# Designing a minibinder against YafQ

The target is the bacterial mRNA interferase YafQ.

Target sequence: MKKFLEVAEKLAHEKPLGPKYRNRRLVGNFKGRWECHIEPGWLLVYLKTDQEIIFERTGTHSDVFK

Starting minibinder: MPKQIDVIAGIEEDGKYSVKLRDYETGEELEYEVDPEKVRVRLVRENGRIRYYFLAVDKNGNELEFEVVIPEHIGKLAFLMANYQ

Computed backbone of the complex, before any changes:
Amino acid sequence: MKKFLEVAEKLAHEKPLGPKYRNRRLVGNFKGRWECHIEPGWLLVYLKTDQEIIFERTGTHSDVFK
Amino acid sequence: MPKQIDVIAGIEEDGKYSVKLRDYETGEELEYEVDPEKVRVRLVRENGRIRYYFLAVDKNGNELEFEVVIPEHIGKLAFLMANYQ
């Protein structure tokens, strides 16, 4: 889980994740959420507001977007 | 003030999801059956540090909120957040 915590720290300190994490904003029913790749095949979906970051789902693409 | 805890384990058994915790101050072990779709981790920047909160809803609908004292224990909760139904 070392990469998971690395992503968490960068997000909490408002640091850019860098291109390898392929961070992107989600739309539609996922408004306010973001997706990034902790590693190939391992996604993290999180909610980002002005006041907090909430980790909501993680896993494979099929685990996250069923 | 949310209770401080250590995470012992996230558990899936027969389609039921639970988390085993230890009260940080007393050492008491606690276990909650939780709805995996409502497990969240909130990160808050406070006094130059990141504090991690485990959020969940138990089987009776009670909202749970705990501070996770050891940040590495967040990885033990990732299993529950996979949300694979």
């Amino acid at each position: 889980m070392k990469k998971f915590l690395e992503v968490a720290e960068k997000l909490a300190h408002e640091k850019p994740l860098g291109p390898k994490y392929r961070n992107r904003r989600l739309v539609g029913n996922f408004k306010g959420r973001w997706e990034c790749h902790i590693e190939p095949g391992w996604l993290l979906v999180y909610l980002k507001t002005d006041q907090e970051i909430i980790f909501e789902r993680t896993g494979t693409h099929s685990d996250v977007f069923k | 003030m949310p209770k401080q805890i250590d995470v012992i384990a996230g558990i899936e058994e027969d389609g039921k999801y639970s988390v085993k915790l230890r009260d940080y101050e007393t050492g008491e072990e606690l276990e909650y059956e939780v709805d995996p779709e409502k497990v969240r981790v909130r990160l808050v920047r406070e006094n130059g540090r990141i504090r991690y909160y485990f959020l969940a809803v138990d089987k009776n609908g009670n909202e749970l909120e705990f501070e996770v004292v050891i940040p590495e224990h967040i990885g033990k909760l990732a299993f529950l957040m996979a949300n694979y139904q």

Every structure, gain, loss and tie described here is computed rather than measured.

## Trial 1

Does Ala78Met make a stronger binder than the starting design? Yes, it is predicted to. On the binder's helix, Ala78 only grazes target Thr58, whereas methionine packs against target Phe4, Trp42 and Thr58. The longer nonpolar side chain probably fills vacant space, outweighing a lost salt bridge between binder Arg40 and target Glu56. This design becomes the incumbent.

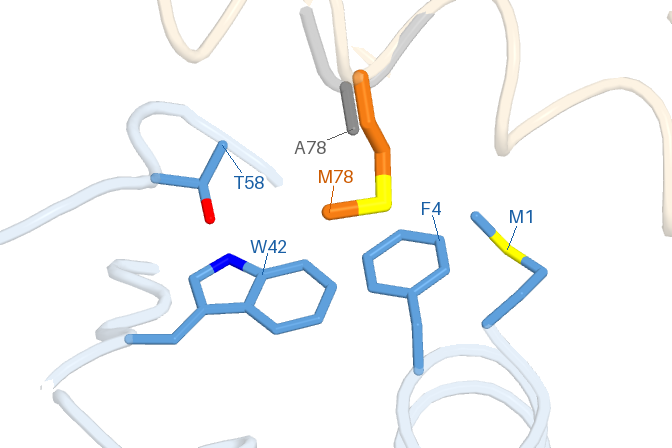
Ala78Met, with the old side chain gray, the new one orange, and target Met1, Phe4, Trp42 and Thr58 blue. These views use one predicted model apiece and draw its polar contacts as dashes; the text counts only contacts that most of the models share.

## Trial 2

Would Arg51Lys/His73Ala/Met78Ala bind more weakly or more strongly than the incumbent? More weakly, the prediction says. The variant cannot be placed reliably on the target. Binder Arg51 and His73 have no steady contacts to lose, so removing Met78's packing is the likeliest cause. The incumbent stays.

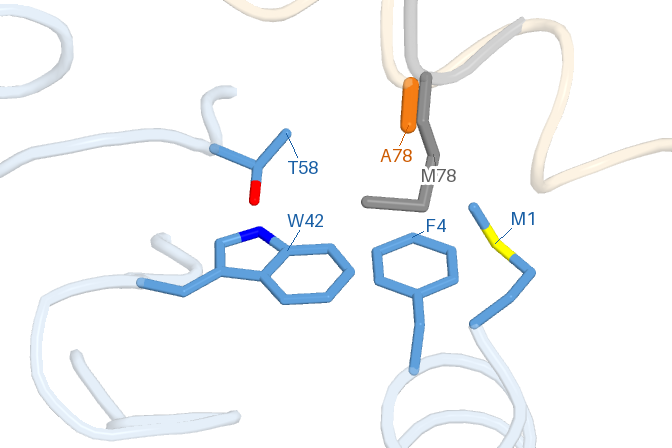
Met78Ala beside target Met1, Phe4, Trp42 and Thr58.

## Trial 3

Does Leu43Tyr/Ile50Arg/Pro71Trp weaken the interaction? Yes, it is predicted to, and the set is dropped. In the incumbent, Leu43 pairs its backbone with target Ile53 and packs against target Ala8 and Phe55. Binder Ile50 lies against target Glu9, Ala12 and His13, while Pro71 brushes target Leu5. The larger replacements may crowd these sites, but no dependable bound structure emerges to show it.

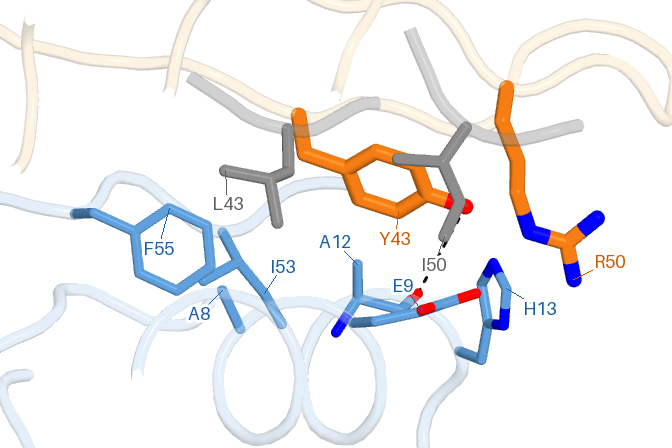
Leu43Tyr and Ile50Arg near target Ala8, Glu9, Ala12, His13, Ile53 and Phe55.

## Trial 4

Is Ala9Glu/Tyr17Phe/Gly75Ala/Met81Lys a gain or a loss for binding? A predicted gain, and all four substitutions carry forward. On the helix, Gly75 hardly reaches target Met1, but alanine packs against both Met1 and Phe4. Lys81 trades methionine's contacts with target Phe55 and Glu56 for Thr58, which binder Ala82 now also meets. Binder positions 9 and 17 stay off the interface. Alanine's added methyl and preference for helices plausibly help, though no substitution is isolated.

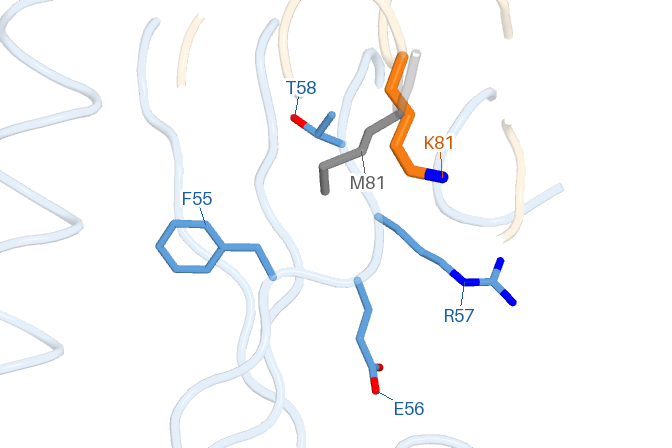
Met81Lys beside target Phe55, Glu56, Arg57 and Thr58.

## Trial 5

Asp14Asn/Phe54Leu/Ile70Asp binds about as well as the incumbent: true or false? True, as modelled. These loop and strand positions make no steady target contact before or after. Elsewhere, gains such as binder Tyr52 against target Ala8 may offset losses such as binder Met78 against target Phe4. The incumbent stays.

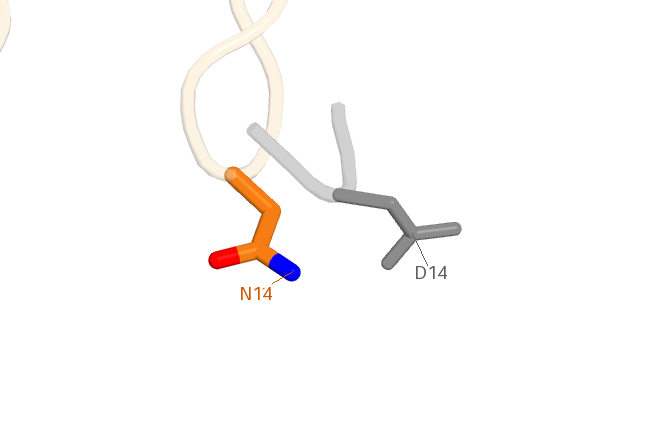
Asp14Asn, with the old binder overlaid on the new pose and no target residue close enough to draw.

## Trial 6

Does Arg40Phe/Leu43Phe/Ile50Val hurt binding? Yes, badly in the prediction, and it is discarded. The set replaces binder Arg40, which lies across target Ile54 and Glu56, puts a rigid ring at 43 and shortens Ile50. With no trustworthy bound arrangement, the cause is uncertain, though this is another setback involving an aromatic at 43.

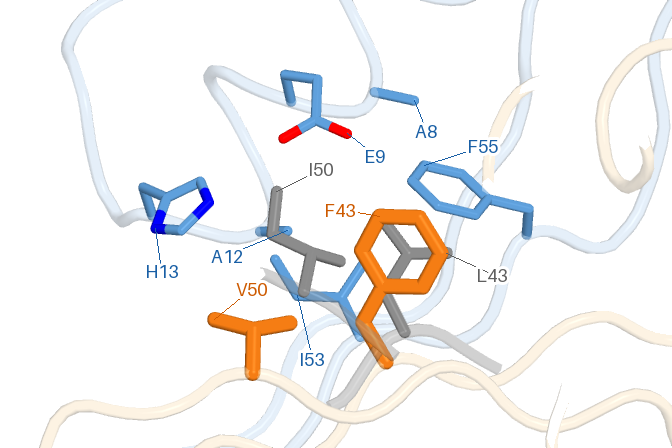
Leu43Phe and Ile50Val near target Ala8, Glu9, Ala12, His13, Ile53 and Phe55.

## Trial 7

Is Arg45Tyr/Glu72Phe/Met78Leu/Gln85Ile a stronger binder than the incumbent? No, it is predicted to be weaker and is not kept. Tyr45 hydrogen-bonds to target His13 but gives up arginine's salt bridge to target Glu14. Position 72 shifts from target Leu5 to Met1, Leu78 retains target Phe4 and Thr58 but misses Phe55, and Ile85 loses glutamine's contact with target Asp63. Lost charge pairing and reach may both contribute.

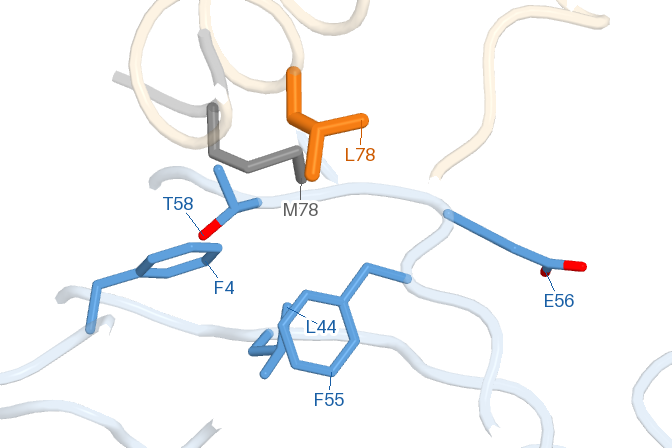
Met78Leu among target Phe4, Leu44, Phe55, Glu56 and Thr58.

## Trial 8

Would Gln4Glu/Ile70Asp/His73Ala/Asn83Ile bind more weakly or more strongly? More strongly, by the computation, making it the incumbent. None of these binder positions steadily touches the target before or after, so contacts do not explain the gain. Alanine and isoleucine might steady the helix.

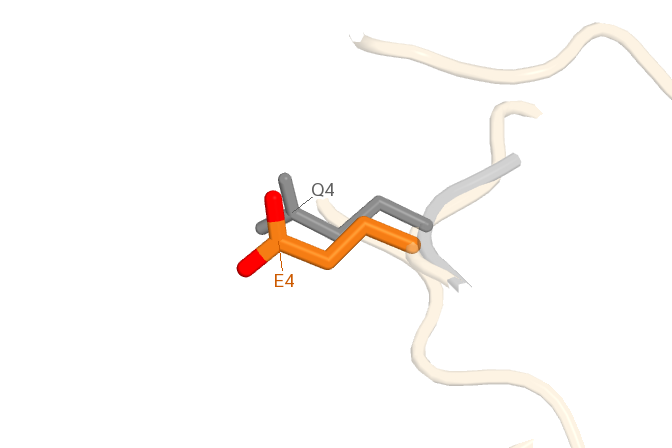
Gln4Glu, with no target residue near enough to show.

## Trial 9

Does Val7Ile/Leu30Glu/Phe54Leu weaken the interaction? No, the predicted interaction tightens, and all three are adopted. These binder strand positions all remain off the interface, so any benefit is presumably indirect. Phe54Leu also appears in the tie of trial 5, which cautions against crediting it alone.

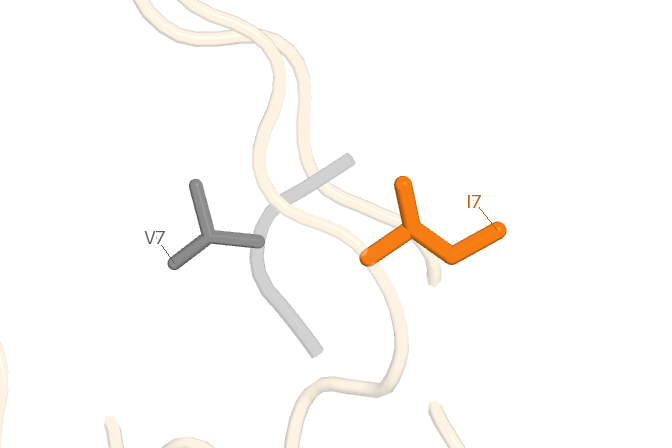
Val7Ile, with no target residue within drawing range.

## Trial 10

Is Glu37Tyr/Val41Leu/Pro71His/Ala82Leu a gain or a loss? A large predicted loss, so the incumbent stands. Tyr37 forfeits glutamate's salt bridge to target Lys66, and Leu82 keeps target Thr58 but loses alanine's contact with Trp42. Leu41 preserves backbone pairing with target Phe55 and reaches Phe4, while His71 packs against target Leu5, which proline only skims. Binder Ala75, however, loses target Phe4, suggesting that added bulk displaces existing packing.

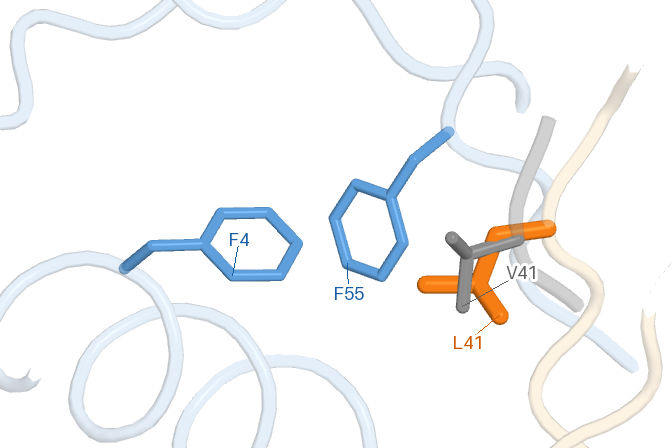
Val41Leu beside target Phe4 and Phe55.

## Trial 11

Gly10Val/Arg51Lys/Lys59Glu binds about as well as the incumbent: true or false? False; it is predicted to bind better and takes over. No steady target contact at these positions accounts for this, although valine generally suits a strand better than glycine. With His73Ala and Arg51Lys both now accepted, Met78Ala looks more responsible for the outcome of trial 2.

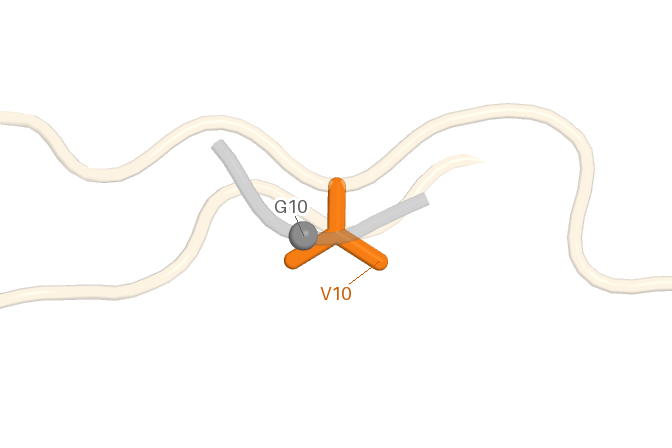
Gly10Val, with no target residue close enough to appear.

## Trial 12

Does Arg40Tyr/Ile50Gln/Glu72Tyr/Ala75Trp hurt binding? Yes, severely in the model, and it is rejected. Both tyrosines keep their predecessors' partners. Gln50 hydrogen-bonds to target His13 but leaves Glu9. Trp75 retains target Met1 and Phe4, loses Leu5 and extends to Ile38 and Trp42, while binder Ala82 loses target Trp42. The large ring may disturb a helix that sits well with alanine.

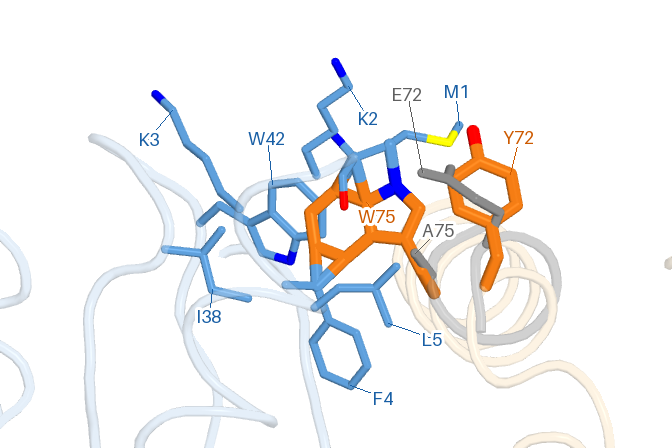
Ala75Trp and Glu72Tyr near target Met1, Phe4, Leu5, Ile38 and Trp42.

## Trial 13

Is Lys81Ser a stronger binder than the incumbent? No, it is expected to be weaker, so lysine stays. Lysine packs against target Thr58, whereas serine makes no steady contact. Binder Met78 gains target Phe55, Glu56 and Arg57, but binder Val41, Leu43 and Ile74 each lose some packing. Serine is probably too short to support this part of the interface.

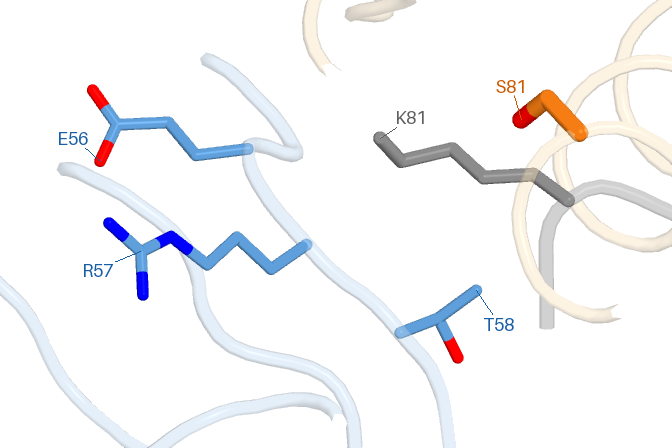
Lys81Ser beside target Glu56, Arg57 and Thr58.

## Trial 14

Would Arg40Phe/Arg42Val/Arg45Tyr/Ile50Trp bind more weakly or more strongly? More weakly, the model suggests, and it is set aside. Phe40 loses arginine's packing on target Ile54 and Glu56, though Val42 still meets Ile54. Tyr45 moves from target His13 to Gln51. Trp50 keeps target Ala12 but exchanges Glu9 and His13 for the stretch from Asp50 to Ile53. The rings seem to draw these binder strands away from the target's helix.

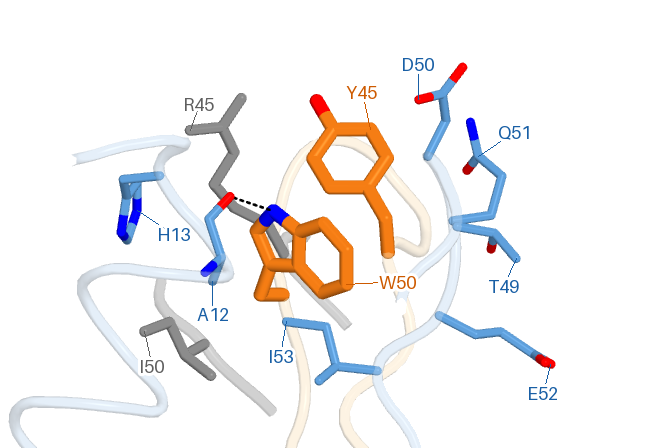
Ile50Trp and Arg45Tyr near target Ala12, His13 and Thr49 through Ile53.

## Trial 15

Does Leu43Asn/Arg45Asn/Phe79Leu/Gln85Arg weaken the interaction? Yes, the predicted weakening is large, and the incumbent remains. Asn43 keeps the strand pairing and Phe55 contact and hydrogen-bonds to target Ala8's backbone, but loses leucine's packing on target Ala8, Ala12 and Ile53. A polar amide probably suits this nonpolar patch poorly. Asn45 shifts from target His13 to Ala12, and Leu79 retains target Met1 and Trp42. Arg85 loses glutamine's hydrogen bond to target Thr58's backbone and its contact with Asp63.

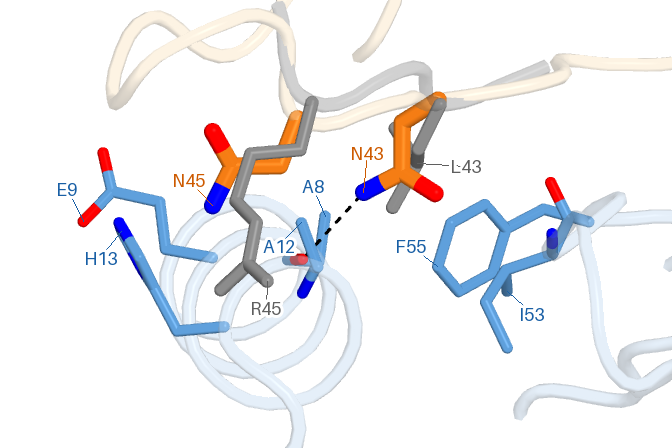
Leu43Asn and Arg45Asn near target Ala8, Glu9, Ala12, His13, Ile53 and Phe55.

## Trial 16

Is Glu72Gln/Ala75Gly/Met78Val/Lys81Phe a gain or a loss? A heavy computed loss, and it is not adopted. Gln72 loses target Leu5, Gly75 gives up packing on target Met1, Phe4 and Leu5, and Val78 swaps target Thr58 for Met1. Phe81 spreads from target Thr58 onto Phe55, Glu56 and Arg57, apparently without compensating. Glycine and valine may also destabilize the helix.

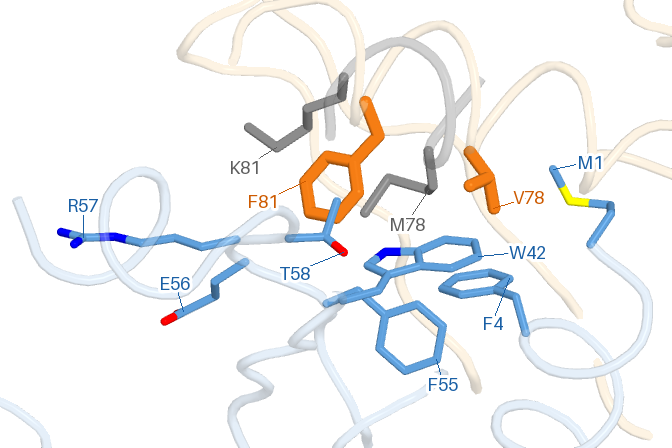
Lys81Phe and Met78Val among target Met1, Phe4, Trp42 and Phe55 through Thr58.

## What YafQ wants from a binder

The best design comes from trial 11 and accumulates the substitutions of trials 1, 4, 8, 9 and 11. It is predicted to bind far better than the start, with a confidently modelled interface.

Final sequence: MPKEIDIIEVIEEDGKFSVKLRDYETGEEEEYEVDPEKVRVRLVRENGRIKYYLLAVDENGNELEFEVVDPEAIAKLMFLKAIYQ

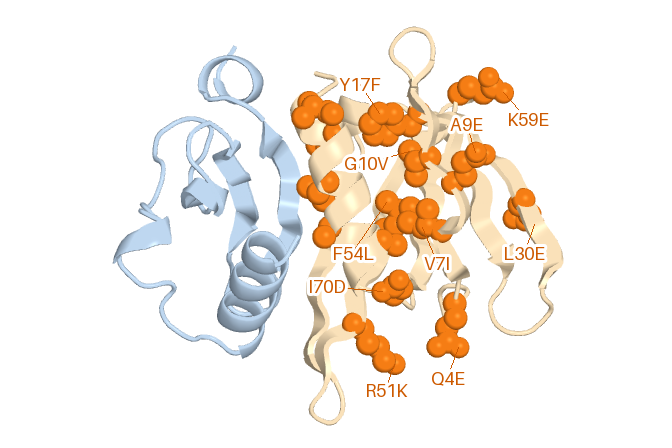
The final complex, with the target pale blue, the binder pale orange and side chains that differ from the start as orange spheres.

The predictions favor a binder strand whose Val41 and Leu43 pair backbones with target Phe55 and Ile53. Medium aliphatic side chains suit the neighboring surface: binder Leu43 against target Ala8, Ala12, Ile53 and Phe55, and Ile50 against target Glu9, Ala12 and His13. Long arginines at binder positions 40, 42 and 45 cover target Ile54, Glu56 and His13.

On the binder's helix, they favor methionine at 78, reaching target Phe4 and Thr58, and lysine over serine at 81, also against Thr58. Single substitutions support both choices. Evidence from combined changes favors alanines at 75 and 82, against target Met1, Phe4 and Leu5 and against target Trp42 and Thr58, respectively. It also favors Gln85, which hydrogen-bonds to target Thr58's backbone.

The predictions disfavor shortening binder positions 78 or 81, as well as sets that put aromatic or polar residues at 43 or 50, or bulk at 75 or 82. New contacts do not guarantee a predicted gain, and several gains come from positions with no steady target contact.